Mutations in a minibinder against a DprA-like protein

The target was DprA-like DNA processing chain A from Mycobacterium virus Wildcat: MRVLISGSRNWPSFRMVQNILNDAYWRAEEAGDLPLRVRHGNAPGADTCAAAWVRMAQRADWDVYNESFPAEWQHEGCTHPKGVRNGDWYCKAAGPLRNQRMLDHPGRIDEAHFFPAEDSRGTWDMWDRAEAAGIPCFNHGAER

The starting design was a 63-residue minibinder: MRITQDDAWAIVRVIWDEGVDPRDEIESNGFTLSDEAIAAIENAPEKEDMLVAVFEGLKENLD

Predicted complex (target, then binder):
């Protein structure tokens, strides 16, 4: 079973992410669909909660795998619009490009679980892509 | 003294994102950890490893 996790960079509740992933794990076990593979963008917030959950589950000998897709904020030869953060440049398209790579990468995604806060443009970019790809999407955070 | 997983997550975000000293942040929340537990938090290679280290260090206080 493979689940996609996306959410706010400031997501406050590790427990909400844990509850969703625990439920997915036991549904996969019951269906004979282990390992559970957790795909995420390696962003701060909800993605970090998911990564931490995978590490703890692996330490408990659960059949889980981490699938991490960090954005490439300063990639060579960038032709996209650039922003500035803390006195350094970053590619404004790096987030959306990473979100598309998560879908283009091999392996069917069975469910997508979202943890948006009020300012979650990247989360809604991922939602729109996942929905267009026909992936069942579930919102556990703020409404759009 | 008790702490939730979400409060421990908030501690990690202060340490990692704001660069606050791990011992200072842990103590300001009312806990005292061994030098070994603090070192595990300080030496975490990724933020998720730091969260795991904080959960382990505070495991008897969690919930």
């Amino acid at each position: 079973m493979r689940v996609l996790i996306s959410g706010s960079r400031n997501w406050p509740s590790f427990r909400m992410v844990q509850n969703i992933l625990n439920d997915a794990y036991w549904r996969a076990e019951e269906a004979g669909d282990l390992p559970l593979r957790v795909r995420h963008g390696n962003a701060p917030g909800a993605d970090t909660c998911a990564a931490a959950w995978v590490r703890m589950a692996q330490r408990a000998d659960w059949d889980v795998y981490n699938e991490s897709f960090p954005a490439e904020w300063q990639h060579e030869g960038c032709t996209h619009p650039k922003g500035v953060r803390n006195g350094d440049w970053y590619c404004k398209a790096a987030g959306p490009l990473r979100n598309q790579r998560m879908l283009d990468h091999p392996g069917r995604i069975d469910e997508a679980h979202f943890f948006p806060a009020e300012d979650s443009r990247g989360t809604w970019d991922m939602w729109d892509r996942a929905e267009a790809a026909g992936i069942p999407c579930f919102n556990h955070g703020a409404e759009r | 003294m008790r702490i939730t997983q979400d409060d421990a997550w908030a501690i990690v975000r202060v340490i990692w994102d704001e660069g606050v000293d791990p011992r200072d942040e842990i103590e300001s929340n009312g806990f005292t950890l061994s030098d070994e537990a603090i070192a595990a938090i300080e030496n975490a290679p990724e933020k998720e490893d730091m969260l795991v280290a904080v959960f382990e260090g505070l495991k008897e206080n969690l919930d």

The site comprised a target loop from Asn10 to Ser13, the following helix with Phe14, Arg15 and Gln18, and a second loop and helix spanning Asn42 to Arg59. The binder met it with helices 1 and 4. Every verdict on binding here came from the quality of a predicted interface, and neither structures nor outcomes were tested by experiment. Each design was made by mutating the best binder so far, called the parent, and was compared with it.

1. W9F was predicted to bind worse, and the parent was kept. In binder helix 1, Trp9 had hydrogen-bonded to the backbone of target Trp11 and rested against Pro12, Phe14, Gly45, Thr48 and Cys49. Phenylalanine, smaller and without a ring NH, lost the hydrogen bond and the contacts with target Phe14 and Thr48, which probably explained the decline.

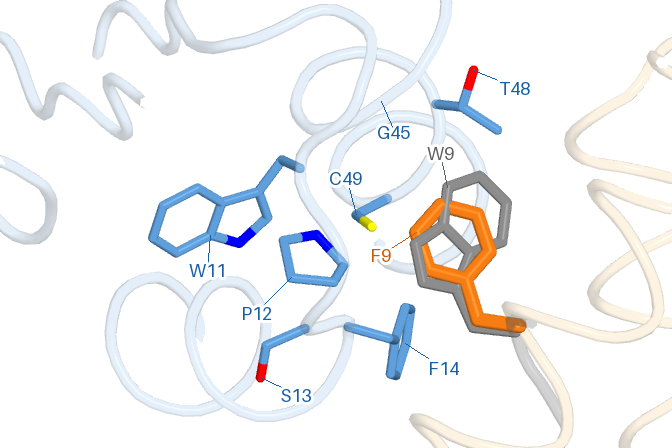
W9F, with the old side chain in gray, the new one in orange, and target residues including Trp11, Pro12, Phe14 and Thr48 in blue. These views use one predicted model apiece and draw its polar contacts as dashes; the text follows the consensus of the predictions, so the two can differ.

2. R13K underperformed badly in silico and was dropped. Arginine and lysine at this helix 1 position both only grazed target Asn10, Trp11 and Pro12. The charge was conserved, and the contacts did not explain so large a loss.

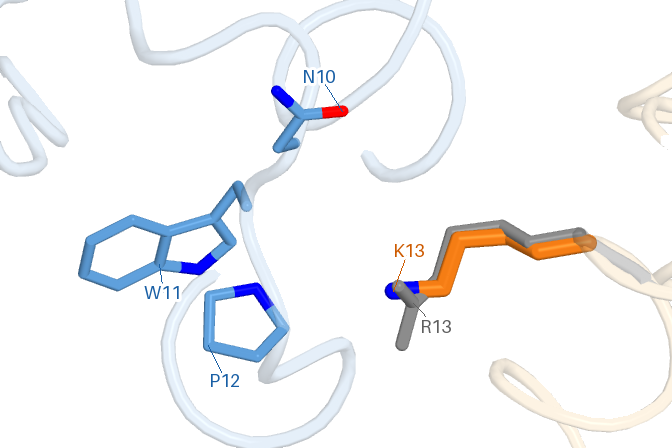
R13K beside target Asn10, Trp11 and Pro12.

3. With Q5K+V12T the modelled interaction got stronger, and this design became the parent. Binder Gln5 had touched target Phe14 and hydrogen-bonded to Gln18. Lysine gave up that bond but lay against both Phe14 and Arg15, and binder Asp6 also gained packing against target Arg15. Position 12, further along helix 1, made no consistent target contact as valine or threonine. This comparison could not assign the gain to either mutation.

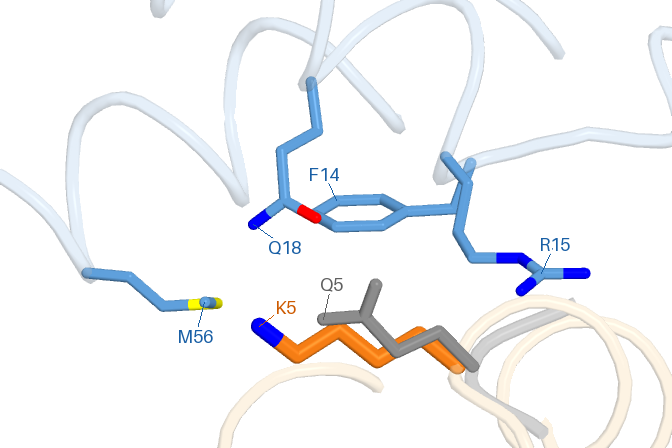
Q5K near target Phe14, Arg15 and Gln18.

4. D49E+F55L was expected to be a much weaker binder and was set aside. In helix 4, glutamate preserved the salt bridge from binder Asp49 to target Arg55. Binder Phe55 had contacted target Phe14 and Met56, whereas leucine reached only Met56. Binder Lys5 gained a hydrogen bond to target Gln18. The missing aromatic contact was the visible cost, but either mutation, or the combination, could have been responsible.

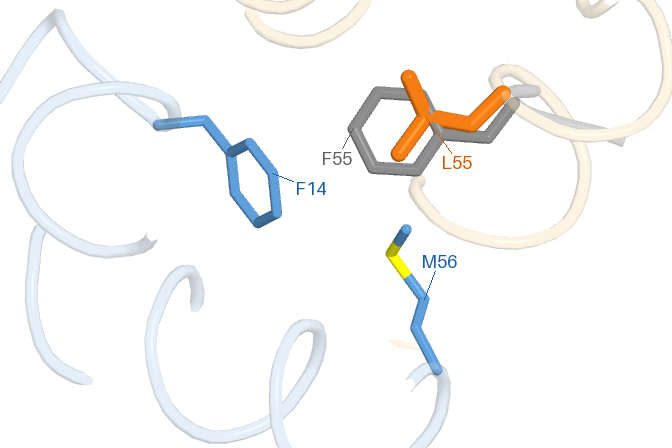
F55L with target Phe14 and Met56.

5. I15L was predicted to bind far worse and was rejected. Binder Ile15, in helix 1, had no persistent contact with the target, yet the mutant could not be placed reliably on it. An effect on the binder's own packing was possible, though the interface offered no explanation.

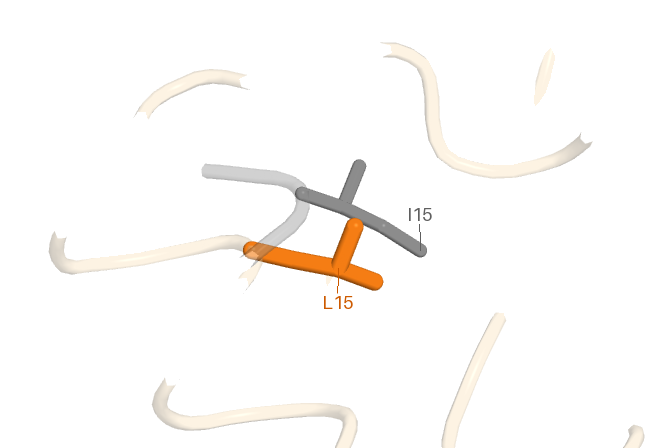
I15L laid onto the parent's pose, with no target residue close enough to draw.

6. D6N made the modelled interaction much weaker, so aspartate stayed. From helix 1, binder Asp6 had hydrogen-bonded to target Ser13 and to the backbone of Phe14 and Arg15. These residues lay at the start of a helix, where exposed NH groups typically welcome a negative charge. With asparagine, similar in size but neutral, the binding geometry became uncertain, suggesting that the carboxylate itself mattered.

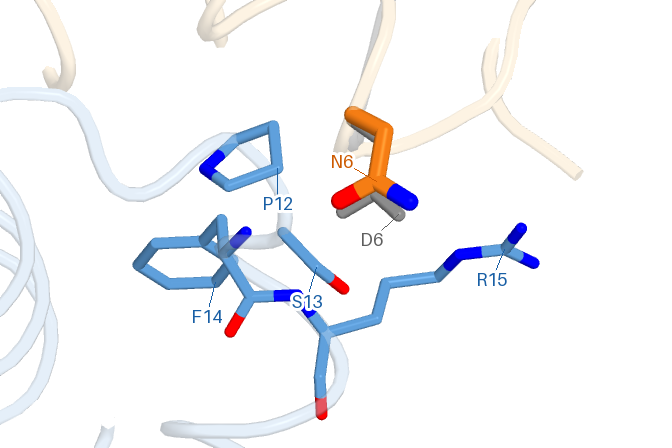
D6N superimposed on the parent's pose, beside target Ser13, Phe14 and Arg15.

7. F55N greatly underperformed the parent in silico and was discarded. The ring of binder Phe55 had covered target Phe14 and Met56, and no dependable arrangement of the complex emerged with asparagine. A small polar amide was probably a poor partner for that hydrophobic patch.

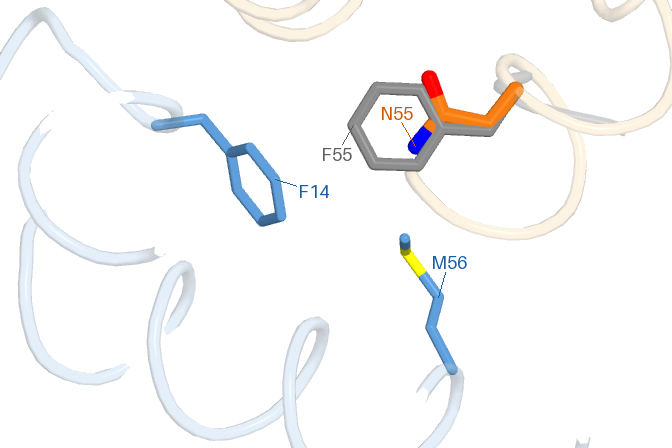
F55N placed on the parent's pose, with target Phe14 and Met56.

8. K5V left predicted binding about the same, and the parent stayed. Valine touched target Phe14 and Arg15 as lysine had, although binder Asp6 lost its packing against Arg15. A positive charge at binder position 5 therefore seemed unnecessary.

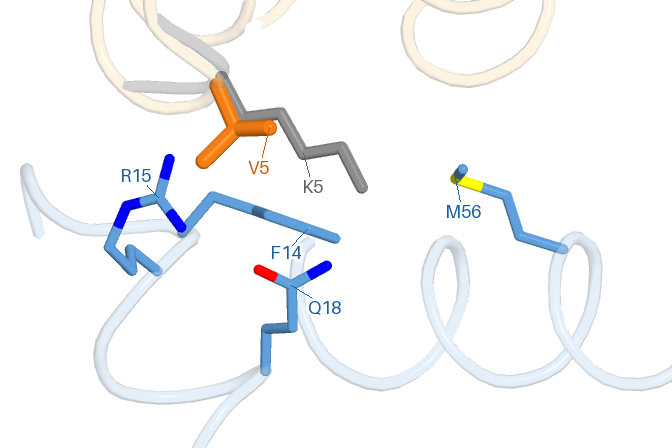
K5V alongside target Phe14, Arg15 and Gln18.

9. K47Q was predicted to bind better and was carried forward. Both side chains, early in binder helix 4, leaned on target Thr48, so the contacts did not account for the gain. Removing a positive charge may have helped at a site bordered by several target arginines.

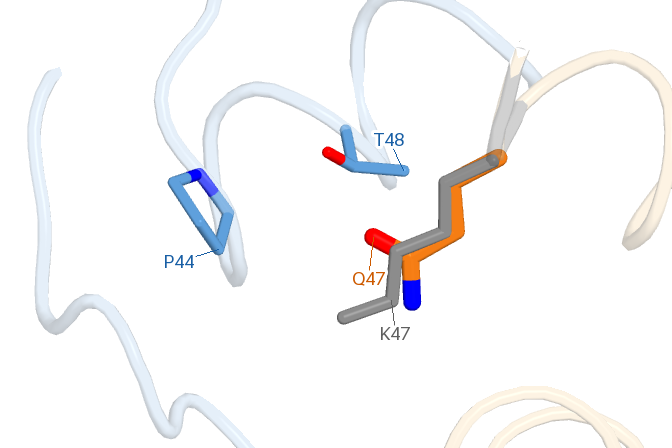
K47Q next to target Pro44 and Thr48.

10. D6L was expected to be a far weaker binder and was not kept. Leucine's side chain could form none of the hydrogen bonds that binder Asp6 made to target Ser13, Phe14 and Arg15, and the binder's placement became unreliable. Together with D6N, this pointed to a need for a charged acceptor here.

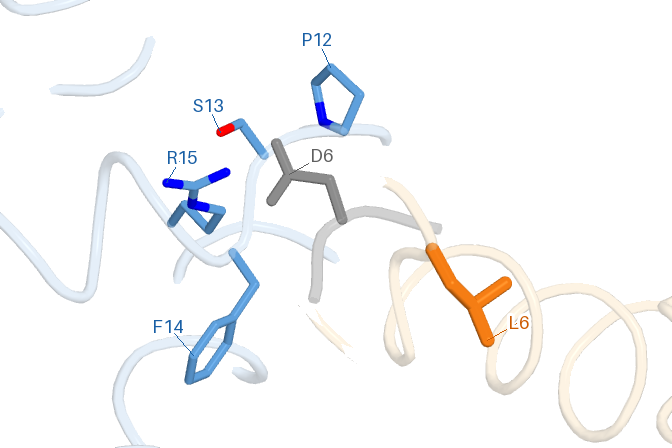
D6L overlaid on the parent's pose, near target Ser13, Phe14 and Arg15.

11. E48S outperformed the parent in silico and replaced it. Serine in binder helix 4 sat against target Ala51 and Ala52, as glutamate had. The new contacts arose elsewhere: binder Glu46 hydrogen-bonded to target Asn42, and binder Glu56 formed a salt bridge with target Arg59. The smaller side chain may have let the helix settle more favorably against the two alanines.

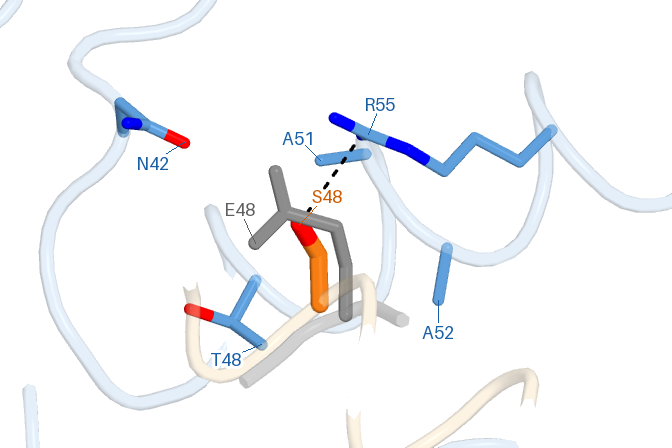
E48S among target Asn42, Thr48, Ala51, Ala52 and Arg55.

12. K5I made little difference to the modelled interaction and was not adopted. Isoleucine retained the contacts with target Phe14 and Arg15. Binder Trp9 added a contact with target Ser13 and binder Gln47 a hydrogen bond to target Thr48, while binder Asp6 stopped packing against target Arg15. These shifts brought no net benefit.

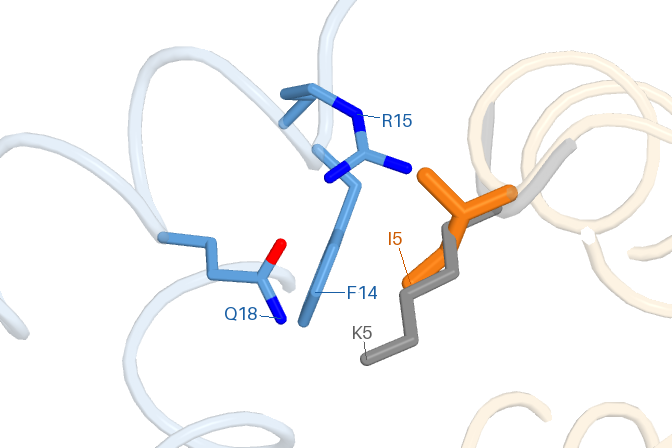
K5I with target Phe14, Arg15 and Gln18.

13. S48L+E56R was predicted to bind much worse, and both mutations were dropped. The complex was too uncertain for new contacts to be read. Leucine may have crowded target Ala51 and Ala52, where binder Ser48 had fitted, and arginine may have repelled target Arg59, the former partner of binder Glu56. The two effects could not be separated.

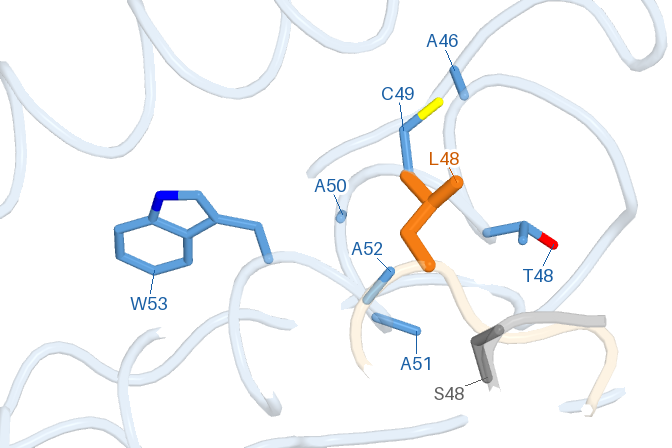
S48L laid onto the parent's pose, with target residues including Thr48, Ala51 and Ala52.

14. E46L performed on a par with the parent in silico, so glutamate remained. This binder loop position lost its hydrogen bond to target Asn42, which leucine merely brushed. Binder Ser48 also lost contact with target Ala51 and Ala52, and binder Val52 with target Met56. In possible compensation, binder Gln47 reached target Pro44 and hydrogen-bonded to the backbone of Gly45.

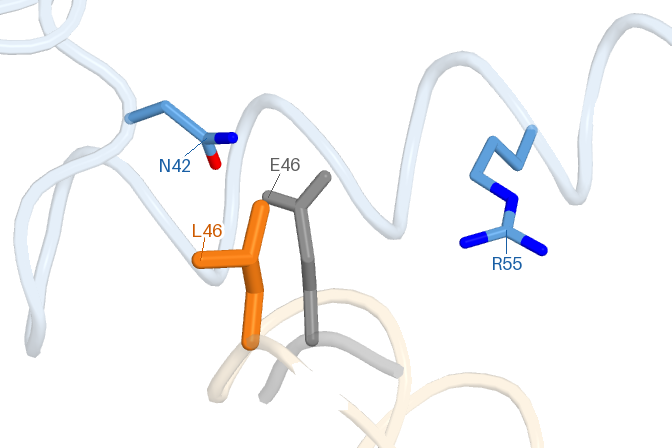
E46L near target Asn42 and Arg55.

15. F55I was expected to bind about as well as the parent, which was retained. Isoleucine kept the contact with target Met56 but not Phe14. The salt bridge from binder Glu56 to target Arg59 disappeared, and binder Thr4 came against target Arg15. Set beside F55N, this suggested that hydrophobic character mattered more than an aromatic ring. It also cautioned against blaming the D49E+F55L result on the lost Phe14 contact alone.

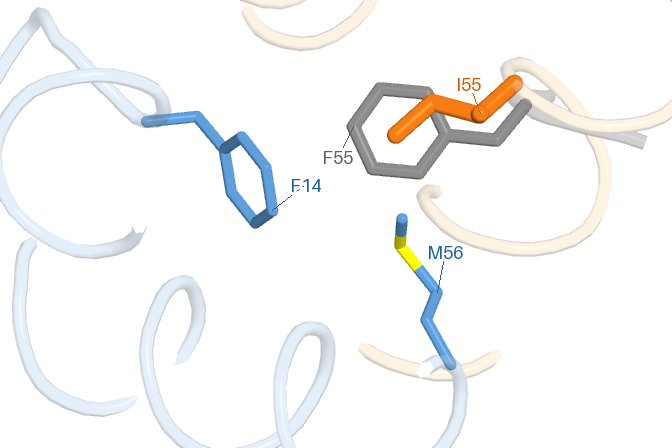
F55I beside target Phe14 and Met56.

16. K5Q left the modelled interaction essentially unchanged, and lysine stayed. The restored glutamine touched target Phe14 and traded the Arg15 contact for its original hydrogen bond to Gln18, while binder Gln47 hydrogen-bonded to target Thr48. This neutral reversal hinted that V12T had contributed to the gain in design 3, although the parent had changed since then.

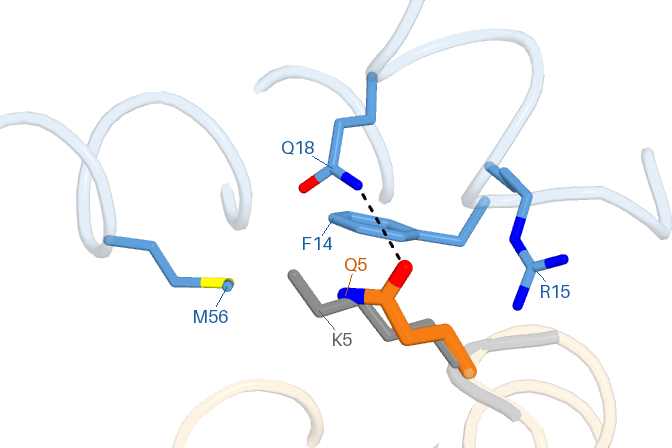
K5Q next to target Phe14, Arg15 and Gln18.

17. D6V+E56N underperformed by a wide margin in silico and was rejected. The mutations removed the binder carboxylates that had engaged target Ser13 to Arg15 and target Arg59, and no trustworthy binding mode remained. Earlier single mutations made the loss of binder Asp6 the likelier cause, but E56N was not tested alone.

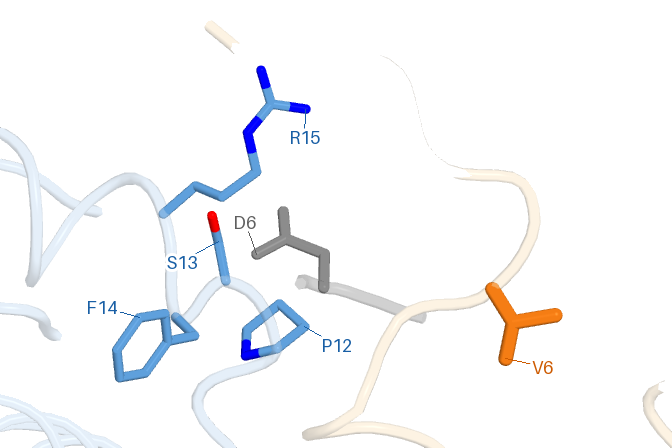
D6V superimposed on the parent's pose, with target Ser13, Phe14 and Arg15.

18. K5Y was predicted to bind about equally well and was not taken up. Tyrosine lay against target Phe14 without lysine's contact to Arg15. Binder Trp9 picked up target Ser13, and binder Gln47 reached target Pro44 and the Gly45 backbone, while binder Ser48 lost target Ala52. Position 5 again appeared tolerant.

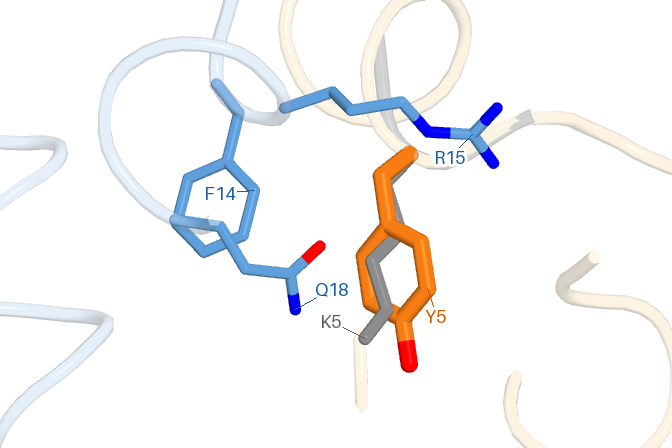
K5Y alongside target Phe14, Arg15 and Gln18.

The best design overall was design 11, carrying Q5K+V12T+K47Q+E48S. Its interface was modelled with confidence, and it was predicted to bind far better than the starting design.

Its sequence was: MRITKDDAWAITRVIWDEGVDPRDEIESNGFTLSDEAIAAIENAPEQSDMLVAVFEGLKENLD

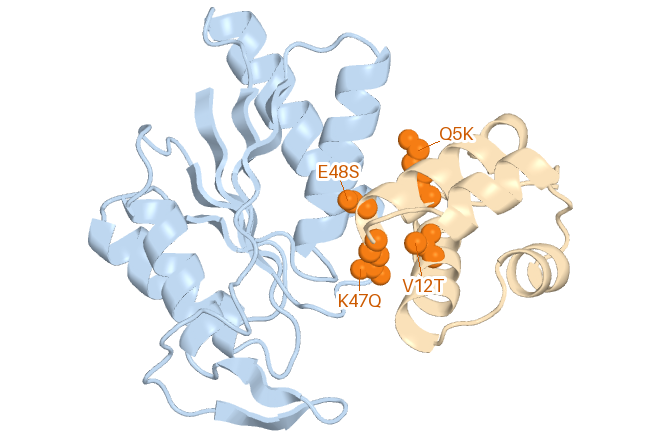
The final complex, with the target in pale blue, the binder in pale orange and the side chains that differ from the start as orange spheres.

For this target, the predictions favored two anchors in binder helix 1: an aspartate at position 6 to cap the target helix beginning at Phe14, and a tryptophan at position 9 to combine broad packing with a hydrogen bond to the target Trp11 backbone. In helix 4, binder Leu51, Val52 and Phe55 covered the hydrophobic surface of target Phe14, Ala52 and Met56, with isoleucine also acceptable at 55. Neutral glutamine was preferred to lysine at binder position 47, and small serine to glutamate at 48. Acidic binder residues met target Asn42, Arg55 and Arg59, though the Asn42 and Arg59 contacts seemed dispensable, and binder position 5 accepted every side chain tried. The predictions argued against replacing binder Asp6, shrinking Trp9 or putting a small polar residue at 55. They also disfavored the pairs D49E+F55L and S48L+E56R, as well as R13K and I15L, conservative mutations at positions with little or no target contact.